A nanobody against an Imm10 family immunity protein

Our target is an Imm10 family immunity protein from Chitinilyticum, or possibly one domain of it. The site we are looking at spans several strands and their neighbouring loops, and it offers a mix of hydrophobic, acidic and basic side chains.

Here is the target sequence: MPDAFHPIRVDQFHASHDSDEDILTVAFAEGNDPDPENYLILESGEPDELGRCYFEIGDRANSGYDGFAGWSLAGRQIVLHFTAACAQRFTCPGLVLALPDDVEIATVTAALQQALGITAPPLGQHTWPPILP

And here is the starting nanobody: QVKLEESGGGLVQAGGSLRLSCAASGSTSSIISIGWFRQAPGKEREFVAWIRSRTGSTYYADSVKGRFTIYRDNYKNTVYLQMNSLKPEDTAVYYCNALTLETLLLYWGQGTQVTVSS

Computed backbone of the complex, before any changes:
């Protein structure tokens, strides 16, 4: 059995750029509940020196910086791989973002690449094994 | 749009107390939760405590449980962090942060310095 990635069905996707402070926020949430329980927030601040990316996963306490080592696209799923430290912390190899048919993949992948920066680059299928069905 | 203004930081002796305030303005009805985070010199910003706006439910980092209390004043749109039994390792810039409905946007305050001397 593969390790259990934490799934998020992307019923909400938001990307916002504050040009005054040069802050990019990218968010994914499951469901339309006003107080979502299953979400990912990424916030990239200073861009110029391998900027740090704040993350928050489902709870304000499940937060940190630079928690991802890379990501890949498999069909309509985006697989986000934790760093070794975050995988140990969360007892989980990463997240899977399941994109419904009405979500434009290119828009999501562009936002992810910008938010995660060079510390968590996009990975081709030849670089990483694909996620198992 | 949400604006947050922190206050209440300062210098205090170990074992002492401080109360931080986070006053929210703007579209405050959109706020799901307000949290406190802190960043010590040379360290990553870390979670301290949060309160859910609708229910008042609270949650704390293990390092502050029993010493810190987060609570709100509904009349003033203000969230407080009461910090008791302060230790030198609590020295940090404390930021409040609001998480909002629908867009899941984060709004950060500018921060308030807390310094705990031994």
């Amino acid at each position: 059995m593969p390790d259990a990635f934490h799934p998020i069905r992307v019923d909400q996707f938001h990307a916002s750029h504050d040009s005054d402070e040069d802050i990019l926020t990218v968010a994914f949430a499951e469901g339309n509940d006003p107080d979502p329980e299953n979400y990912l927030i990424l916030e990239s601040g200073e861009p110029d020196e391998l900027g740090r990316c704040y993350f928050e996963i489902g709870d304000r306490a499940n937060s940190g910086y630079d928690g991802f080592a890379g990501w890949s696209l498999a069909g309509r799923q985006i697989v986000l791989h934790f760093t070794a430290a975050c995988a140990q912390r969360f007892t989980c190899p990463g997240l899977v973002l399941a994109l419904p048919d009405d979500v434009e993949i290119a828009t999501v992948t562009a936002a992810l690449q910008q938010a995660l920066g060079i510390t968590a680059p996009p990975l081709g299928q030849h670089t990483w094994p694909p996620i198992l069905p | 749009q949400v604006k947050l203004e922190e206050s209440g930081g300062g210098l205090v002796q170990a074992g002492g107390s401080l109360r931080l305030s986070c006053a929210a303005s703007g579209s405050t009805s959109s706020i799901i939760s307000i949290g406190w985070f802190r960043q010590a010199p040379g360290k990553e910003r870390e979670f301290v405590a949060w309160i859910r706006s609708r229910t008042g439910s609270t949650y704390y980092a293990d390092s502050v449980k029993g010493r810190f209390t987060i609570y709100r004043d509904n009349y003033k749109n203000t969230v407080y962090l009461q910090m008791n039994s302060l230790k030198p390792e609590d020295t940090a810039v404390y930021y409040c942060n609001a998480l909002t409905l629908e867009t899941l946007l984060l709004y950060w305050g500018q921060g308030t310095q807390v310094t705990v001397s031994s």

Residues are numbered sequentially along each chain, without an antibody numbering scheme. Every structure, and every verdict on whether binding rises, falls or holds, comes from computation rather than measurement.

In the starting model, the nanobody's CDR3 lays leucines across the target's strands, while CDR1 and CDR2 meet the loop carrying target D35. Residues from all three CDRs and the framework gather around target R60, on another loop. We compare each mutant with the incumbent, meaning the best design so far.

Mutant 1. We begin with N97R in CDR3, and computed binding goes down. In the starting design, binder N97 forms a hydrogen bond with target R60. With arginine there, the model finds no reliable placement for the nanobody. A plausible reading is that a long, positive side chain sits badly beside another arginine, where a compact, neutral amide can accept a hydrogen bond. The starting design remains the incumbent.

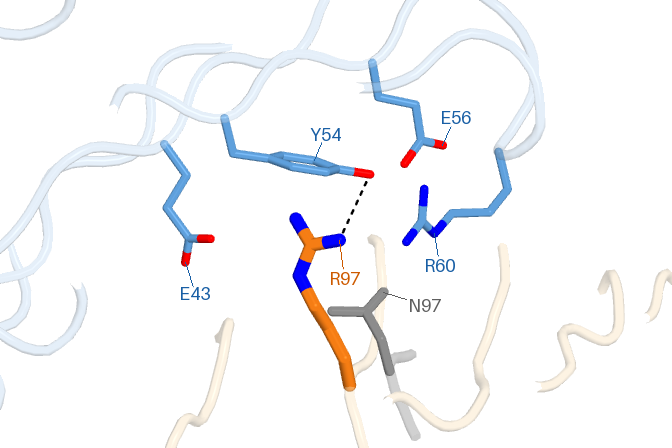
Binder substitution N97R, with the old side chain in gray, the new one in orange, and target E43, Y54, E56 and R60 in blue. Here and below, any dashes link polar atoms that lie close in one sampled model; a bond that most other predictions lack is treated as absent in the text.

Mutant 2. T103G, further along CDR3, makes the nanobody far more likely to bind, by the model. The threonine only grazes target H14 and A27, and so does the glycine. Elsewhere, binder E44 gains contact with target L50, and binder E102 loses a backbone hydrogen bond to target H14. These contacts hardly explain so large a gain, though removing a branched side chain may let the loop settle more comfortably. We carry T103G forward.

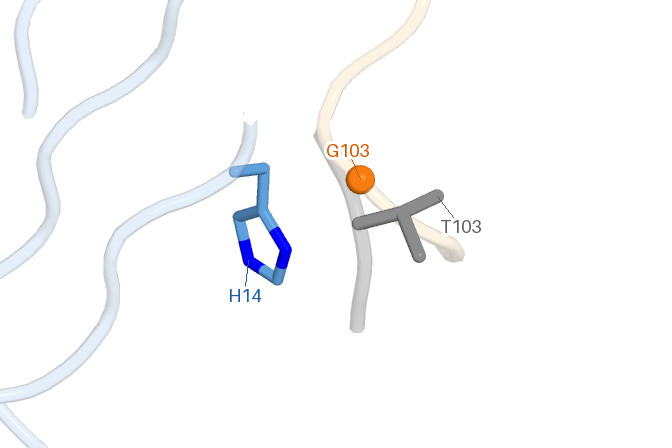
Binder substitution T103G beside target H14.

Mutant 3. With S33Q in CDR1, we expect a much weaker binder. The hydroxyl-bearing binder S33 is another hydrogen-bond partner of target R60, and the glutamine version cannot be positioned with any certainty. Glutamine can form hydrogen bonds too, so the trouble may be its extra length in the crowded space around that arginine. We keep the serine.

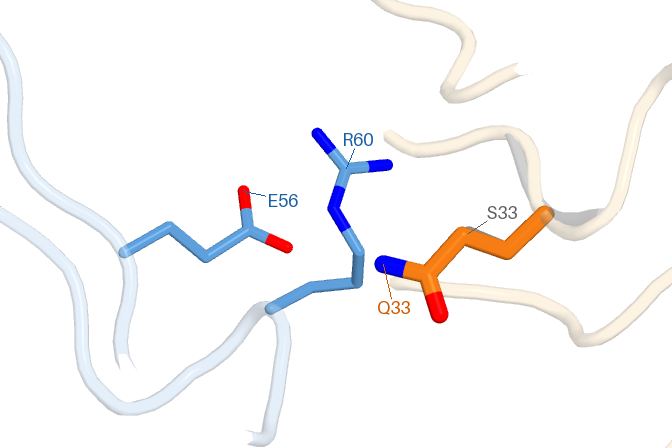
Binder substitution S33Q, overlaid on the incumbent's pose, with target E56 and R60.

Mutant 4. Next comes T55D in CDR2, which is predicted to stabilize the complex greatly. Neither threonine nor aspartate holds a lasting contact with the target. Elsewhere, binder E44 lets go of target L50 and binder Y59 eases off target A61, so the contacts do not account for the result. Aspartate might favor a useful shape of CDR2, but that is conjecture. The incumbent is now T55D/T103G.

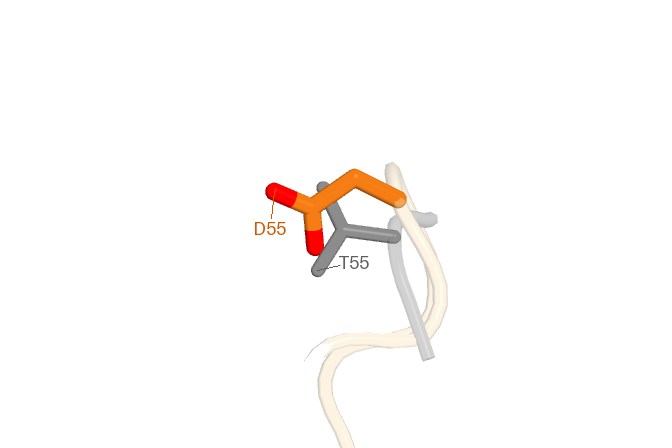
Binder substitution T55D, with no target residue near enough to draw.

Mutant 5. For L99V in CDR3, computed binding goes down sharply. Valine still rests against target R60, as leucine does, but the nanobody shifts. Binder I32 now reaches target P36 and Y39, and binder R52 hydrogen-bonds to the backbone of that proline. In exchange, target R60 loses its hydrogen bond with binder S33 and its packing with binder F47, while binder R45 leaves target Y65. Leucine's longer reach probably helps keep the residues around target R60 in register, and leucine stays.

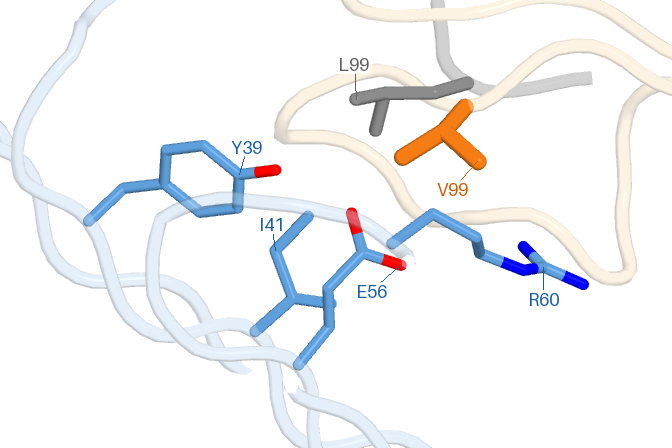
Binder substitution L99V among target Y39, I41, E56 and R60.

Mutant 6. Back in CDR1, S33D is far less likely to bind, by the model. The serine's hydrogen bond to target R60 becomes a salt bridge with added packing, which looks attractive on paper. The contacts alone therefore don't explain the loss. Perhaps stripping water from a carboxylate in this tight spot costs more than the charge pair returns. Taken with glutamine, the result suggests that the position suits something small and neutral, and the incumbent stands.

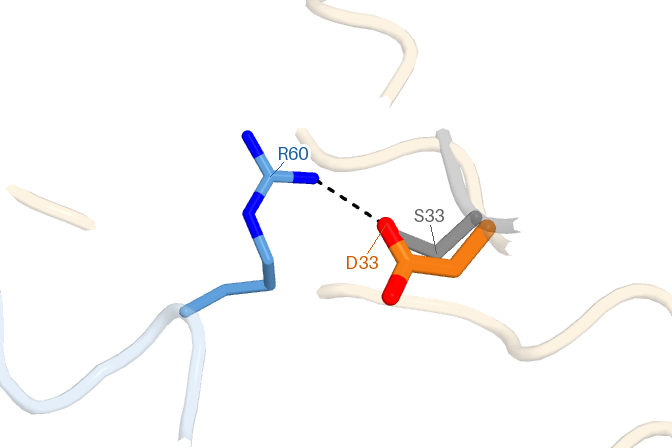
Binder substitution S33D next to target R60.

Mutant 7. L106N, in CDR3, is predicted to destabilize the complex severely. The leucine lies against target I41, E43 and Y54 on the strands. Asparagine gives up that packing and hydrogen-bonds to target R60 instead. Binder R54 also gains contact with target D35, and binder L99 with target I41. Apparently none of this makes up for losing a nonpolar side chain fitted to the strand surface, so we retain the leucine.

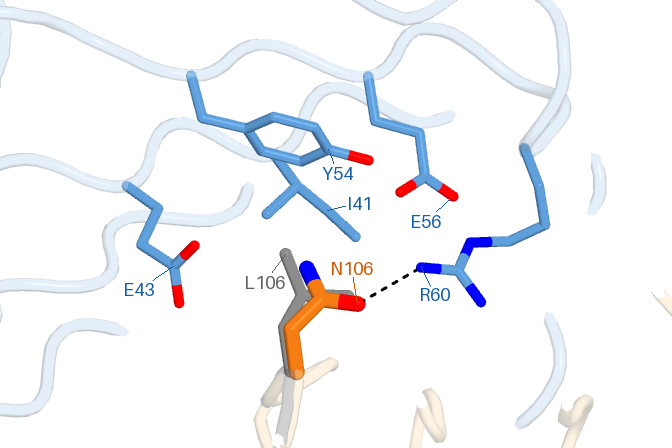
Binder substitution L106N with target I41, E43, Y54, E56 and R60.

Mutant 8. With L101G, also in CDR3, computed binding goes up. The leucine leans on target P34, which glycine scarcely reaches, and binder L104 loses contact with target Y39. However, binder R54 gains a salt bridge to target D33 and packing against target D35, while binder L99 meets target I41. Removing bulk may let the rest of the nanobody sit better against the acidic loop. Our incumbent becomes T55D/L101G/T103G.

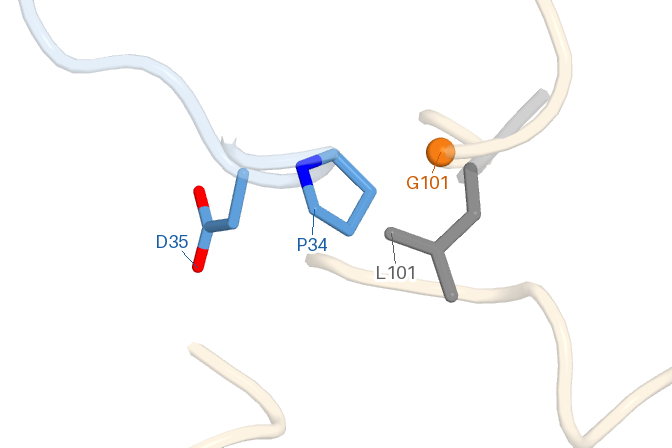
Binder substitution L101G near target P34 and D35.

Mutant 9. The CDR2 substitution R54S is expected to give a far weaker binder. In the incumbent, binder R54 forms salt bridges with target D33 and D35 and lies against the latter. With serine, no dependable binding arrangement emerges. Serine has neither the charge nor the reach to span those aspartates, which is the likely reason. The arginine stays.

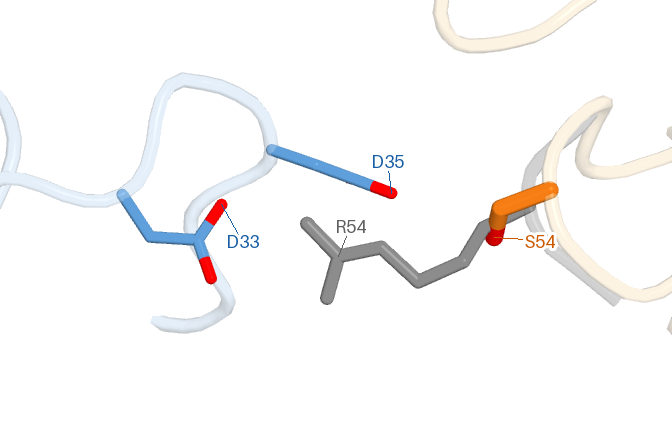
Binder substitution R54S, superimposed on the incumbent's pose, with target D33 and D35.

Mutant 10. When we turn to R52Y in the binder's CDR2, computed binding drops steeply. Binder R52 makes a salt bridge with target D35, and the tyrosine mutant has no trustworthy docked structure. Tyrosine is large and can donate a hydrogen bond, but it is uncharged and its ring is rigid. We can infer that the acidic loop prefers a flexible, positive partner, and we keep this arginine too.

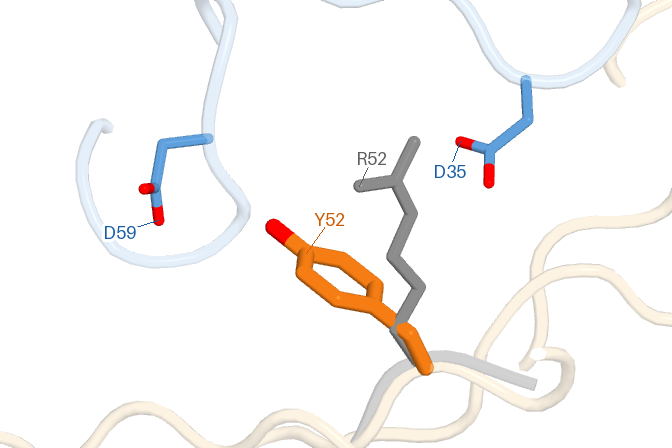
Binder substitution R52Y, laid over the incumbent's pose, with target D35 and D59.

Mutant 11. G103S revisits CDR3 and leaves computed binding about the same. Serine, like glycine, only brushes target H14 and A27. This refines our reading of T103G: the benefit may come from shedding threonine's branched bulk, since glycine's special flexibility seems unnecessary. With no clear gain, the incumbent keeps its glycine.

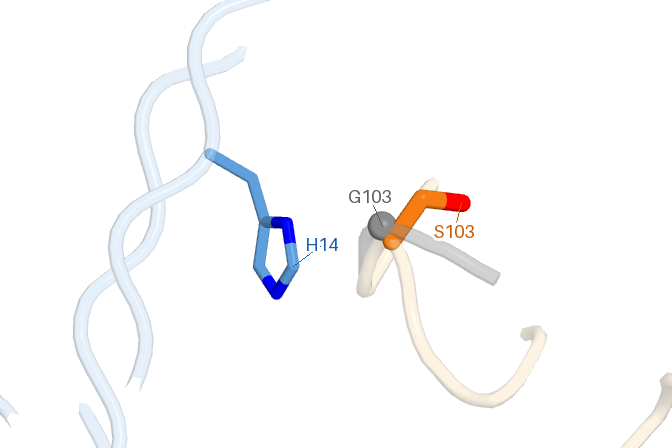
Binder substitution G103S alongside target H14.

Mutant 12. Y59V, in CDR2, is about as likely to bind as the incumbent, by the model. By this stage the tyrosine makes only glancing contact with target D59, and valine skims target D59 and A61. The aromatic ring seems to contribute little at this edge of the interface. We do not carry the substitution forward.

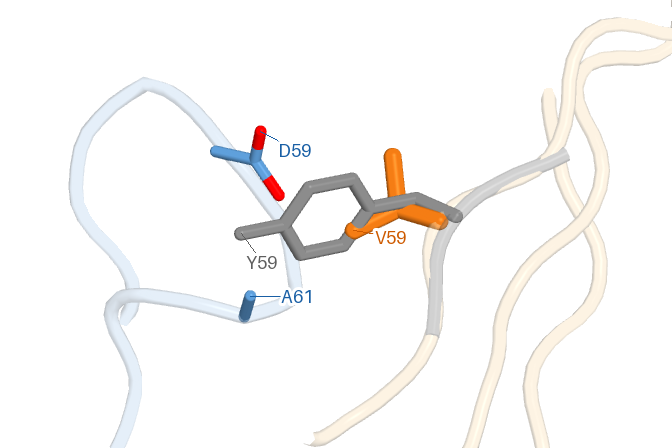
Binder substitution Y59V with target D59 and A61.

Mutant 13. R54A, again in CDR2, is predicted to destabilize the complex strongly. Alanine cannot make the arginine's salt bridges to target D33 and D35, and the model fails to settle on a complex. A small polar residue and a small nonpolar one have now fared alike here, which points to arginine's charge and length as the useful features. The incumbent is unchanged.

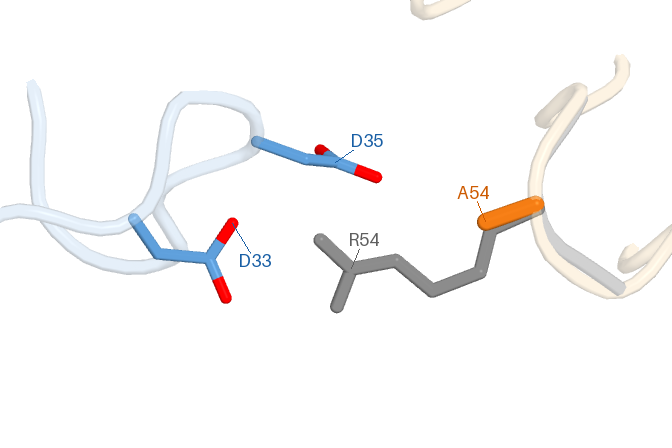
Binder substitution R54A, placed on the incumbent's pose, with target D33 and D35.

Mutant 14. L106Y in CDR3 leaves the nanobody much less likely to bind, by the model. Leucine fits against target I41, E43 and Y54, whereas the tyrosine mutant's placement is too uncertain for us to read contacts. The ring may simply be too big. Alongside the asparagine result, this suggests that both size and nonpolar character matter, and we stay with leucine.

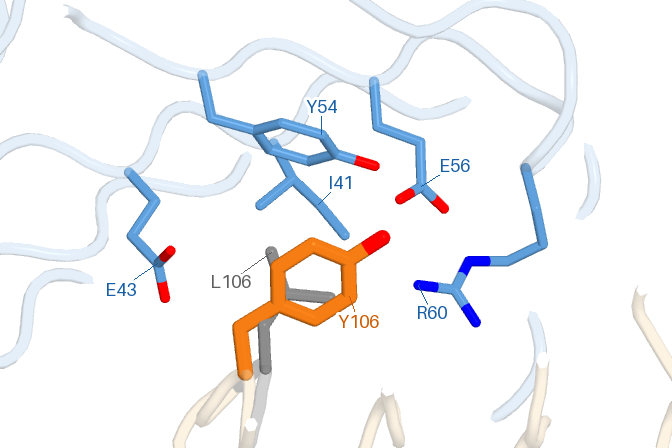
Binder substitution L106Y, overlaid on the incumbent's pose, with target I41, E43, Y54, E56 and R60.

Mutant 15. In CDR1, I32Y sends computed binding far down. Binder I32 nestles against target P34 and D35, on the same loop that the CDR2 arginines engage. Tyrosine yields no convincing bound structure. One possibility is that the larger side chain crowds the loop and keeps the nanobody from seating. The isoleucine is retained.

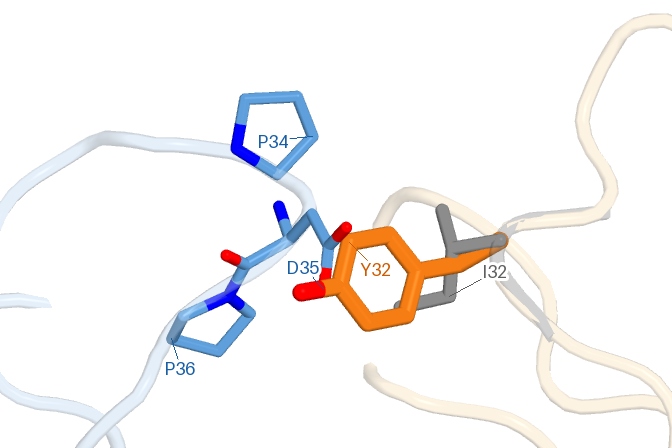
Binder substitution I32Y, superimposed on the incumbent's pose, with target P34, D35 and P36.

Mutant 16. At the same position, I32W is expected to be a much weaker binder. Tryptophan keeps the isoleucine's contacts with target P34 and D35, extends to target P36, and hydrogen-bonds to the backbone of target P34. Nothing in those contacts explains the loss. Since both aromatic replacements fare poorly, we may suspect that accommodating a large ring here carries a cost. The incumbent holds.

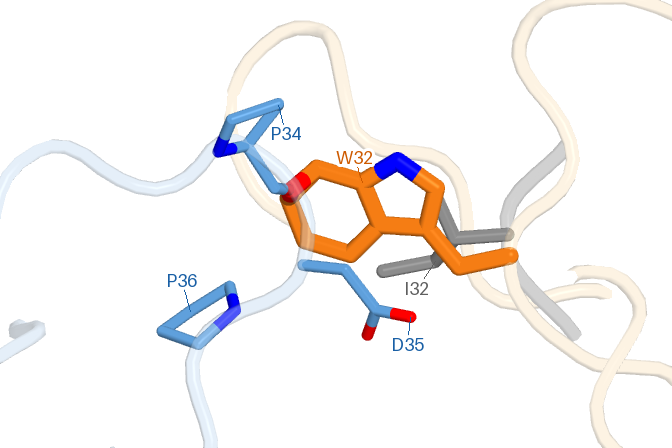
Binder substitution I32W against target P34, D35 and P36.

The best design overall is T55D/L101G/T103G. It is expected to be a far stronger binder than the starting nanobody, and its interface is modelled with confidence.

Here is its sequence: QVKLEESGGGLVQAGGSLRLSCAASGSTSSIISIGWFRQAPGKEREFVAWIRSRDGSTYYADSVKGRFTIYRDNYKNTVYLQMNSLKPEDTAVYYCNALTGEGLLLYWGQGTQVTVSS

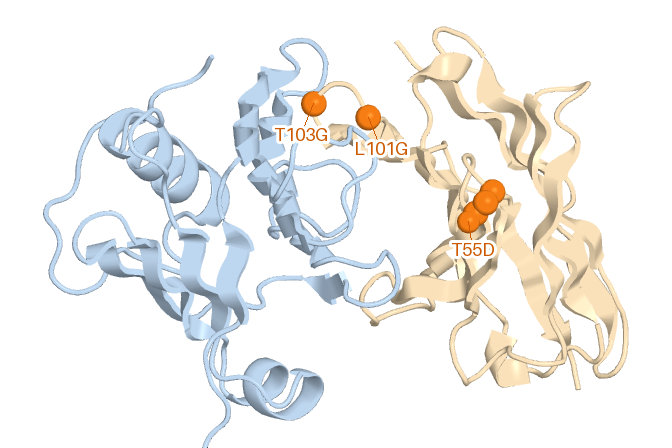
The whole final complex, with the target in pale blue, the binder in pale orange, and the substitutions T55D/L101G/T103G as orange spheres.

So what does this target want from a binder? Around target R60, the predictions favor a snug, uncharged pocket. Binder S33 and N97 supply hydrogen bonds from compact polar side chains, while binder F47, W50 and L99 form the walls. At the acidic loop, they favor long, positive side chains: binder R52 and R54 pair with target D35, and binder R54 also reaches target D33. Beside them, binder position 32 does better with isoleucine than with a large aromatic.

On the strands, the modelled interface rests on binder L104, L105, L106 and W108, with framework E44 and R45 adding contacts near target Y65. Of these, only position 106 is varied here, and it favors a medium-sized aliphatic side chain.

The predicted gains come from positions that end up with little or no target contact: aspartate at binder position 55, glycine at 101, and glycine at 103, where serine serves about as well. Binder position 59 accepts tyrosine or valine. The predictions argue against putting charge or extra length at binder positions 33 and 97, shortening 99, removing the CDR2 arginines, making 106 polar, or placing large rings at 32 and 106, even when the change offers a new hydrogen bond or salt bridge.